# Notebook: a nanobody against an acyltransferase from Butyricimonas

The surface covered here is a patch of neighboring strands and the loops that join them. It offers a few aromatic rings, small polar side chains, exposed backbone, and one acidic and one basic residue. The target is an acyltransferase from Butyricimonas, and the binder is a nanobody. Every structure and every binding outcome below is computed; nothing has been measured in the laboratory.

Target sequence: MINFRYLIIRILSKIHTLILSNSYNFIGNKTVVYYRSRIINKVKGGITIGNRCLIERTSYEYHAGMPFYTTLLNDGSNSYISIGNNCRLNGVYIHSQDYITIGNNCVMASGISIIDSNAHQVNSLNRLEGRDKAKGITIGNNVWIGLNAIILKDTIIGDNCVISAGSIVKGNFAKNSIIQGNPAVIVGTVGFDNN

Starting nanobody: QVQLQESGGGLVQPGGSLRLSCAASGRISSNSRMSWFRQAPGKEREFVATAVGIVNPTFYADSVQGRFTVSRDNAKNTVYLQMNSLKPEDTAVYYCAIRGVPGVPSSGYYWGQGTQVTVSS

Predicted structure:
Amino acid sequence: MINFRYLIIRILSKIHTLILSNSYNFIGNKTVVYYRSRIINKVKGGITIGNRCLIERTSYEYHAGMPFYTTLLNDGSNSYISIGNNCRLNGVYIHSQDYITIGNNCVMASGISIIDSNAHQVNSLNRLEGRDKAKGITIGNNVWIGLNAIILKDTIIGDNCVISAGSIVKGNFAKNSIIQGNPAVIVGTVGFDNN
Amino acid sequence: QVQLQESGGGLVQPGGSLRLSCAASGRISSNSRMSWFRQAPGKEREFVATAVGIVNPTFYADSVQGRFTVSRDNAKNTVYLQMNSLKPEDTAVYYCAIRGVPGVPSSGYYWGQGTQVTVSS
Repeated sequence: MINFRYLIIRILSKIHTLILSNSYNFIGNKTVVYYRSRIINKVKGGITIGNRCLIERTSYEYHAGMPFYTTLLNDGSNSYISIGNNCRLNGVYIHSQDYITIGNNCVMASGISIIDSNAHQVNSLNRLEGRDKAKGITIGNNVWIGLNAIILKDTIIGDNCVISAGSIVKGNFAKNSIIQGNPAVIVGTVGFDNN
Repeated sequence: QVQLQESGGGLVQPGGSLRLSCAASGRISSNSRMSWFRQAPGKEREFVATAVGIVNPTFYADSVQGRFTVSRDNAKNTVYLQMNSLKPEDTAVYYCAIRGVPGVPSSGYYWGQGTQVTVSS
């Protein structure tokens, strides 16, 4: 028996994805953006998503839970968000006011926030004046980001890194690192079997 | 350090064509964006076109859409701007710019030196 609810969700998401691909956003081939996920882009060409990405699921279909639908917000004057190929995002908030780049083959669990600005100035006697200077985030290929992790401005994550659940990440992390904690630090390396 | 060098500018008659090149020296990742901007005399620098490195789509300002084509050769770390049907209004210094280079300060674009394009009868 075909699950008509699943079929309807897939049709709505394919239509949503088609509408999103315009002069402001590039969405690659075979990429599906879940119909409740939001792409809010104020810069022409400011959001690009590669091929074969899955920007889904519904919260009840994701076993670890999903506290919010994926949102890509790009609202700096010349900011961008670039996502490579074969990525999965499951309830991820990405807010760019400078740039946020994500490579290929990345997997992101739910509840994740990736933000390149503090919004308000840290070193100010007046929280309502001025804005924090955004500093971009670079995430490499084949990165796994665990549940509820937060990636802060001016962070570089090398290829093949694993970010443990609940980590608060800021800084420069070499490829093949296991990153954990608040503040997050390297707690190990990813081992690859050479056989 | 990343260095950008534009070439291909010059004097051309209205309706003519030019091809600009911008070669980057140093390490450029596929995550970087390479763009063209221009600045006419007495005007602010304005966006022209961009080539996204990861998936390689292209984006254009409305004023050049359909006349200009940007392309990128990631193997040569080079971006090109093919400019067709040139108008006197296209006269400007054309700048190559790059963002999203890991390990480089993230405050805005890193700029080339510029190349002059003059469209005149």

Residues are numbered sequentially along each chain. In the starting model, CDR1 and CDR2 of the nanobody cover target residues Phe26, Gly45, Thr48, Tyr80, Ser82 and Thr101. CDR3 reaches Asn78, Asp98, Tyr99 and Thr138. Binder Asp62, in the framework, forms a salt bridge with target Lys44.

Each candidate is compared with the parent sequence, meaning the best design so far. A mutation joins the parent only when the candidate is predicted to bind better.

## 1. G100L

So, the G100L variant versus the parent sequence: the variant is predicted to bind much weaker. Gly100 sits in CDR3 of the binder, making only slight contact with target Tyr80 and Tyr99. With Leu100 the model no longer places the nanobody confidently, so no new contacts can be read. A likely reason is bulk: leucine adds a side chain where glycine has none.

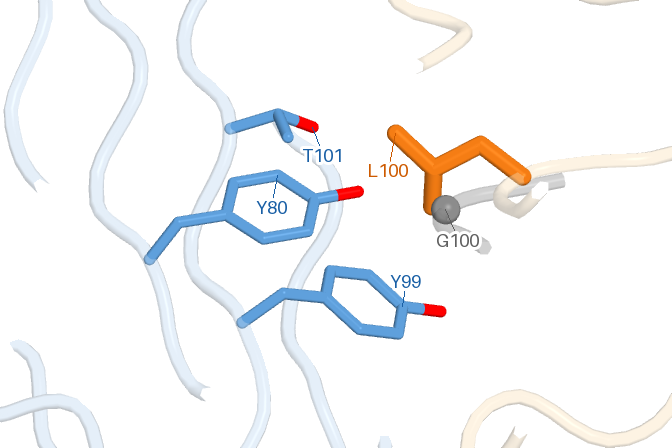
Close-up of G100L with target residues Tyr80, Tyr99 and Thr101; the old side chain is gray, the new one orange and the target's residues blue. In every panel, a dashed line is a polar contact in that particular model; the text goes by what most predictions agree on, which may be fewer bonds.

## 2. I54L

I54L makes predicted binding no different, and the parent sequence stands. Ile54 is a CDR2 residue resting against target Ser82, and Leu54 keeps that contact. Elsewhere, binder Pro102 loses its contact with target Thr138. The near tie plausibly reflects how alike the two side chains are, both greasy and equal in size.

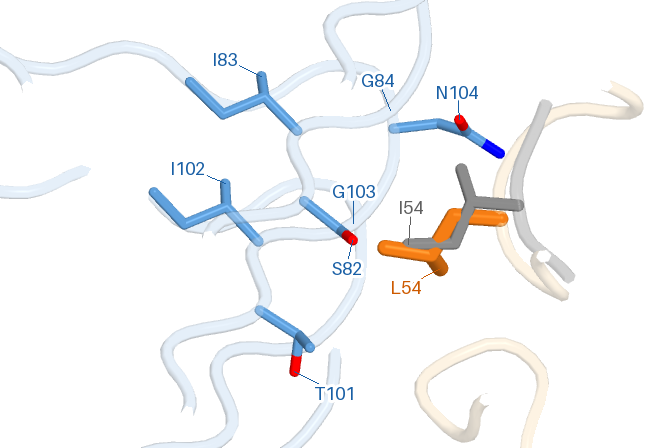
Close-up of I54L, with target residues Ser82, Thr101 and Gly103 among those drawn.

## 3. N31H

The effect of N31H on predicted binding is favorable, and His31 joins the parent sequence. In CDR1, Asn31 only touches target Thr101. His31 keeps that contact, adds a hydrogen bond to Thr101 and reaches Thr138, while its backbone hydrogen-bonds to Tyr80. The gain may come from a larger, aromatic side chain that can still form polar contacts.

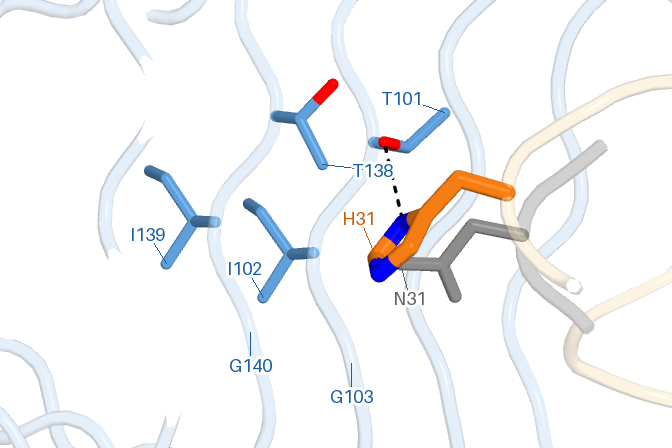
Close-up of N31H, with target residues Thr101 and Thr138 among those drawn.

## 4. V101I + Y109L

Benchmarked against the parent sequence, the V101I + Y109L variant ranks about equally for predicted binding, so neither mutation is kept. Both positions are in CDR3. Residue 101 grazes target Tyr99 before and after, and residue 109 has no lasting contact in either model. Arg99 of the binder loses a hydrogen bond to the backbone of Asp98. Little changes at the mutated positions themselves, which fits the tie.

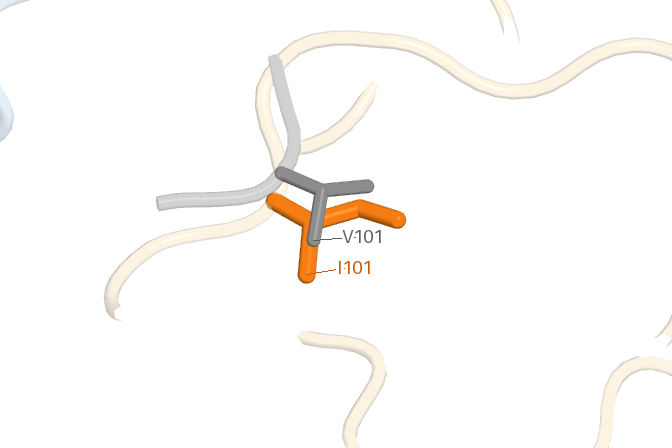
Close-up of V101I, with no target residue close enough to be drawn.

## 5. R99P

Under R99P, predicted affinity for the target goes down sharply. Arg99, in CDR3, forms a salt bridge with target Asp98, hydrogen-bonds to the backbone of Asn78 and Asp98, and lies against Asn78 and Tyr80. With Pro99 there is no reliable placement to inspect. Proline has neither the charge nor the hydrogen-bonding side chain to replace those contacts, which probably contributes to the loss.

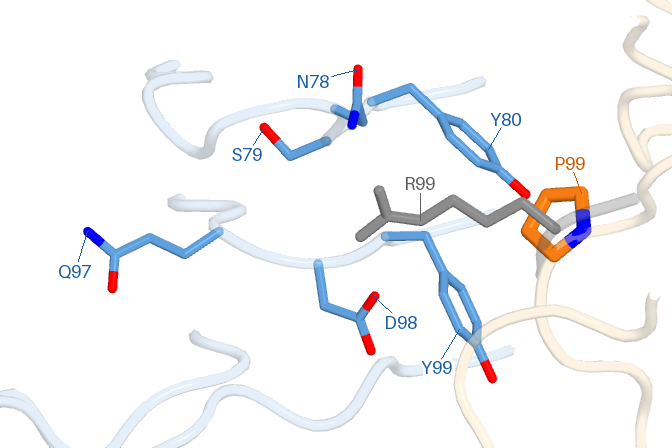
Close-up of R99P, with target residues Asn78, Tyr80 and Asp98 among those drawn.

## 6. P57A

So, the P57A variant versus the parent sequence: the variant is predicted to bind tighter, and Ala57 is carried forward. Pro57, in CDR2, touches target Phe26 and Thr48; the smaller Ala57 keeps only Phe26. A lost contact beside a better prediction is a puzzle, and the listed contacts do not explain it.

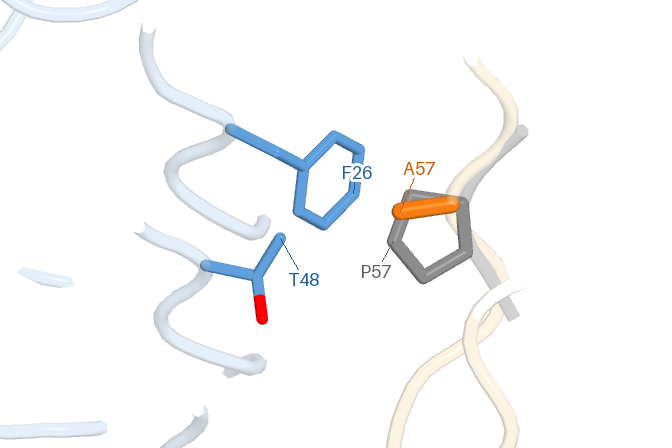
Close-up of P57A with target residues Phe26 and Thr48.

## 7. I54T + R99F

I54T + R99F makes predicted binding much weaker. In the parent, Ile54 now rests on target Gly103, while Arg99 holds Asp98 through its salt bridge and hydrogen bonds to the Asn78 and Asp98 backbone. The model gives no dependable pose for the double variant. Phe99 is aromatic but can neither pair with an acid nor form a side-chain hydrogen bond. This candidate alone cannot divide the blame between the two mutations.

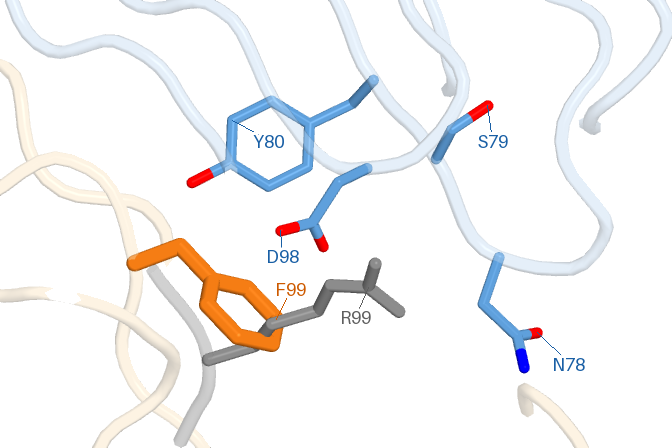
Close-up of R99F with target residues Asn78, Ser79, Tyr80 and Asp98.

## 8. I54T

The effect of I54T on predicted binding is detrimental, though less severe than that of the preceding pair. Thr54 leaves Gly103 and only brushes target Asn85. Three other binder contacts vanish: the His31 backbone hydrogen bond to Tyr80, the Arg33 hydrogen bond to Thr48, and the Val55 contact with Gly84. Threonine is smaller and more polar than isoleucine, which may weaken the fit here. Because I54T alone costs less, adding R99F appears harmful in that background.

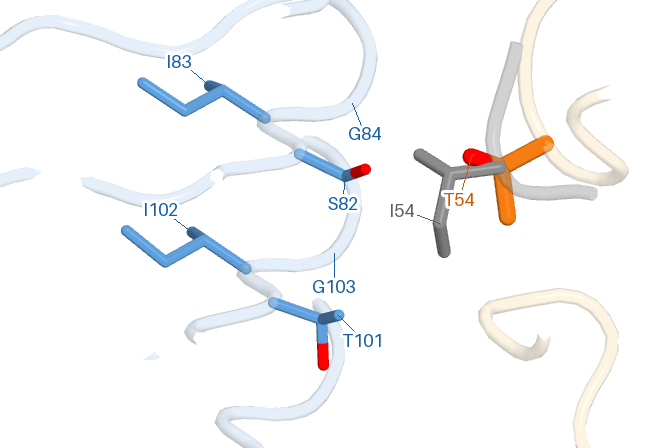
Close-up of I54T, with target residues Ser82, Thr101 and Gly103 among those drawn.

## 9. G100L

Benchmarked against the parent sequence, which now carries His31 and Ala57, the G100L variant ranks lower for predicted binding. Leu100 retains a slight touch on target Tyr80 but not Tyr99. His31 shifts to Ser82, giving up its hydrogen bond to Thr101, its contact with Thr138 and its backbone bond to Tyr80. Ile54 gains Gly84. As in the first candidate, added bulk at position 100 is a plausible cause.

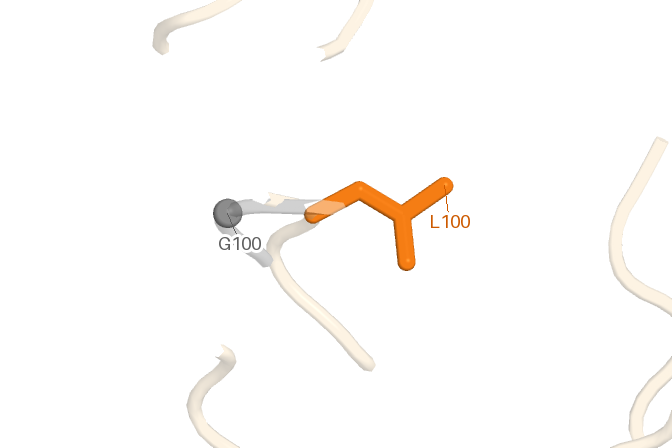
Close-up of G100L, with the old binder laid onto the new pose and no target residue close enough to be drawn.

## 10. G100R + V101K

Under G100R + V101K, predicted affinity for the target falls steeply. Arg100 finds no lasting partner on the target, while Lys101 settles against Tyr99, which Val101 only grazed. His31 again moves to Ser82 and loses its Thr101 and Thr138 contacts, and Arg33 loses its hydrogen bond to Thr48. Two large, positively charged side chains may disturb this part of CDR3, but their effects cannot be separated.

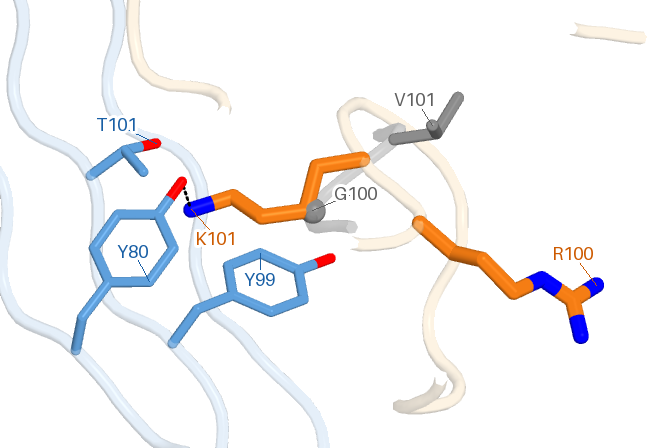
Close-up of V101K and G100R with target residues Tyr80, Tyr99 and Thr101.

## 11. I54N

So, the I54N variant versus the parent sequence: the variant is predicted to bind weaker. Asn54 trades the Gly103 contact for faint touches on Ser82, Ile83, Gly84, Asn85 and Ile102. Arg33 also loses its hydrogen bond to Thr48. As with threonine, a polar side chain seems a poor substitute for the greasy one at this position.

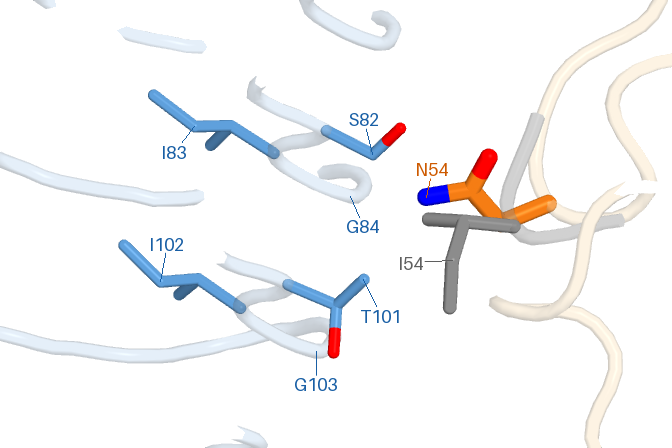
Close-up of I54N, with target residues Ser82, Gly84, Ile102 and Gly103 among those drawn.

## 12. R33F

R33F makes predicted binding much weaker. Arg33, in CDR1, hydrogen-bonds to target Thr48, Ser82 and the backbone of Gly45, and lies against Tyr80. Phe33 leaves the model without a trustworthy pose. Phenylalanine could offer Tyr80 a ring, but it cannot supply the side-chain hydrogen bonds, a likely part of the loss.

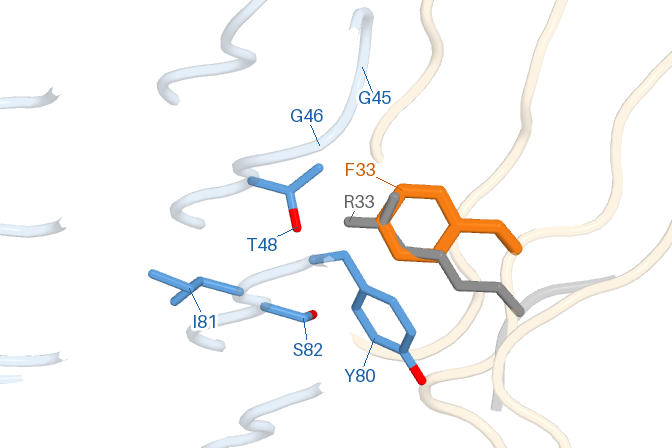
Close-up of R33F, with target residues Gly45, Thr48, Tyr80 and Ser82 among those drawn.

## 13. V55P + A57L

The effect of V55P + A57L on predicted binding is strongly detrimental. In CDR2, Val55 touches target Phe26, Gly50 and Gly84; Pro55 keeps Gly50, gains Thr48 and loses the other two. Leu57 holds Phe26 and adds Thr48. The backbone hydrogen bond from binder Tyr60 to Lys44 disappears. Extra greasy contact at 57 does not rescue the pair, and neither change can be singled out.

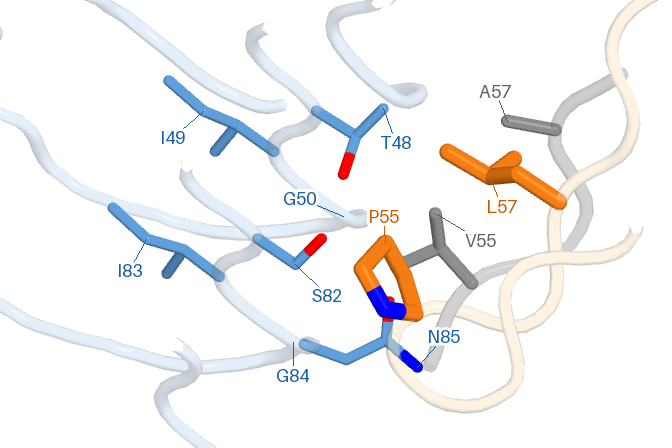
Close-up of V55P and A57L, with target residues Thr48, Gly50 and Gly84 among those drawn.

## 14. P102R

Benchmarked against the parent sequence, the P102R variant ranks about equally for predicted binding and is not adopted. Pro102, in CDR3, touches target Thr138 and Ile156; Arg102 keeps only Ile156. Meanwhile, the Ser107 backbone gains a hydrogen bond to Asp98, and Tyr109 gains one to Asn78. These gains may offset the lost contact.

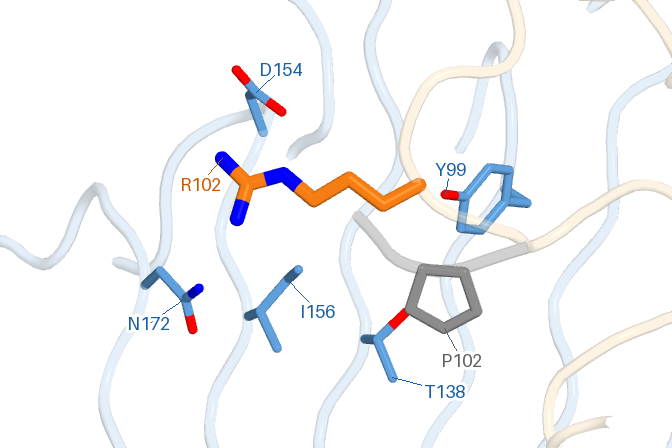
Close-up of P102R, with target residues Tyr99, Thr138 and Ile156 among those drawn.

## 15. A57D

Under A57D, predicted affinity for the target drops sharply. Asp57 still touches Phe26, as Ala57 does, while Val55 loses Gly84. The contact survives but its character changes: a negative charge now sits against a greasy aromatic ring, a probable reason for the penalty.

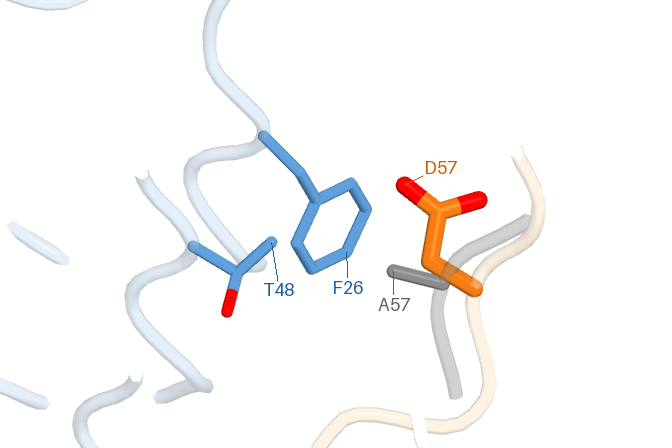
Close-up of A57D with target residues Phe26 and Thr48.

## 16. R33Q

So, the R33Q variant versus the parent sequence: the variant is predicted to bind much weaker. Gln33 can still form hydrogen bonds, but it is shorter than arginine and uncharged. No confident arrangement emerges to show which of Arg33's contacts with Gly45, Thr48, Ser82 and Tyr80 might survive. Polarity alone appears insufficient here.

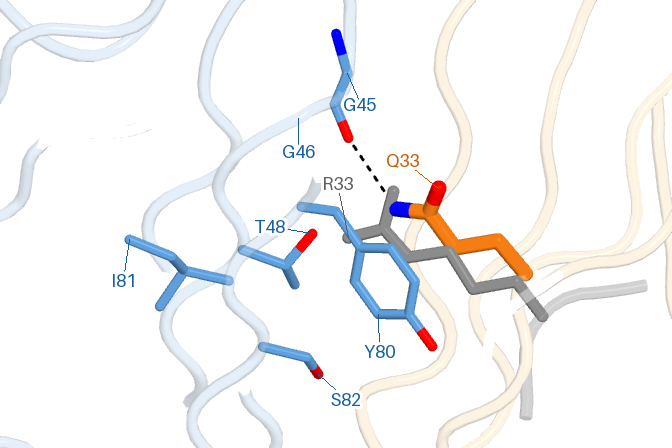
Close-up of R33Q, with target residues Gly45, Thr48, Tyr80 and Ser82 among those drawn.

## 17. R33K

R33K makes predicted binding much weaker, even though the positive charge remains. Lys33 still lies against Tyr80, but the hydrogen bonds to Thr48, Ser82 and the Gly45 backbone are gone. His31 loses Thr101 and Thr138, and Val55 loses Gly84; Val52 gains Thr48. Lysine has fewer hydrogen-bonding groups than arginine, which may be why charge alone is not enough.

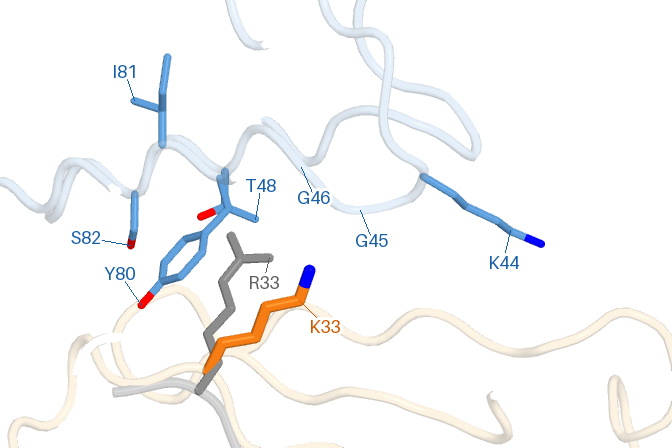
Close-up of R33K, with target residues Gly45, Thr48, Tyr80 and Ser82 among those drawn.

## 18. V52Y + R99Y

The effect of V52Y + R99Y on predicted binding is favorable, and both mutations enter the parent sequence. Val52, in CDR2, barely meets Thr48 and Ser82. Tyr52 lies against Gly45, Thr48 and Tyr80 and hydrogen-bonds to the Gly45 backbone. Tyr99 gives up arginine's salt bridge but keeps a hydrogen bond to Asp98, touches Asn78, Tyr80, Asp98 and Tyr99 of the target, and adds a backbone bond to Tyr80. Arg33 exchanges its bonds to Gly45, Thr48 and Ser82 for bonds to Asn78 and Tyr80. Tyrosine's mix of ring and hydroxyl plausibly suits both places, though the two contributions remain unseparated.

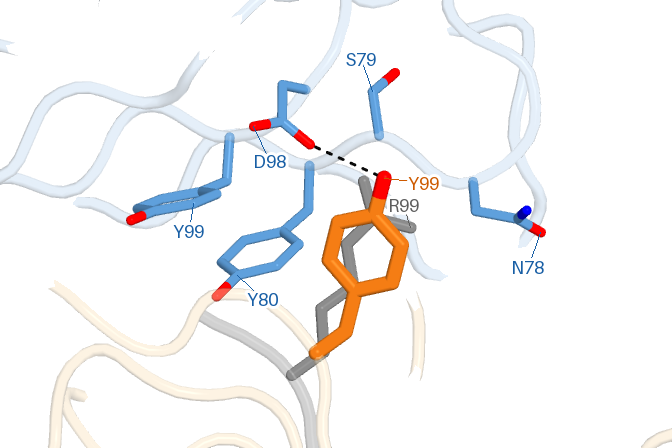
Close-up of R99Y with target residues Asn78, Ser79, Tyr80, Asp98 and Tyr99.

## The best design

The overall best is this last parent sequence, carrying N31H, P57A, V52Y and R99Y. It is predicted to bind far better than the starting nanobody, with a confidently modelled interface.

Final nanobody: QVQLQESGGGLVQPGGSLRLSCAASGRISSHSRMSWFRQAPGKEREFVATAYGIVNATFYADSVQGRFTVSRDNAKNTVYLQMNSLKPEDTAVYYCAIYGVPGVPSSGYYWGQGTQVTVSS

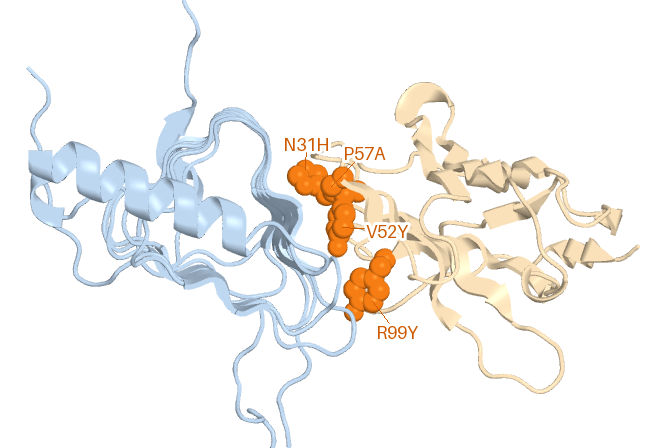
The whole final complex, with the target pale blue, the binder pale orange and the side chains that differ from the start shown as orange spheres.

## What this target wants from a binder

The predictions favor aromatic side chains that can also hydrogen-bond. His31 serves the Thr101 and Thr138 area. Tyr52 covers Gly45, Thr48 and Tyr80, while Tyr99 covers Asn78, Tyr80 and Asp98; these two tyrosines were tested only together. At position 99, proline fares badly, as does phenylalanine when paired with I54T, so a side chain able to hydrogen-bond to Asp98 looks valuable.

Position 33 favors arginine: phenylalanine, glutamine and lysine are all predicted to be much worse. Position 54 favors a greasy side chain, with leucine about as good as isoleucine and threonine or asparagine weaker. Position 57, beside Phe26, favors small alanine over proline and disfavors aspartate; leucine there fails only in company with V55P, so its own effect is unknown.

In CDR3, glycine is the safest choice at position 100, since leucine lowers the prediction in two backgrounds. Position 102 tolerates arginine. The salt bridge between binder Asp62 and target Lys44 is present in both the first and final models, but no candidate tests it; keeping it is simply prudent.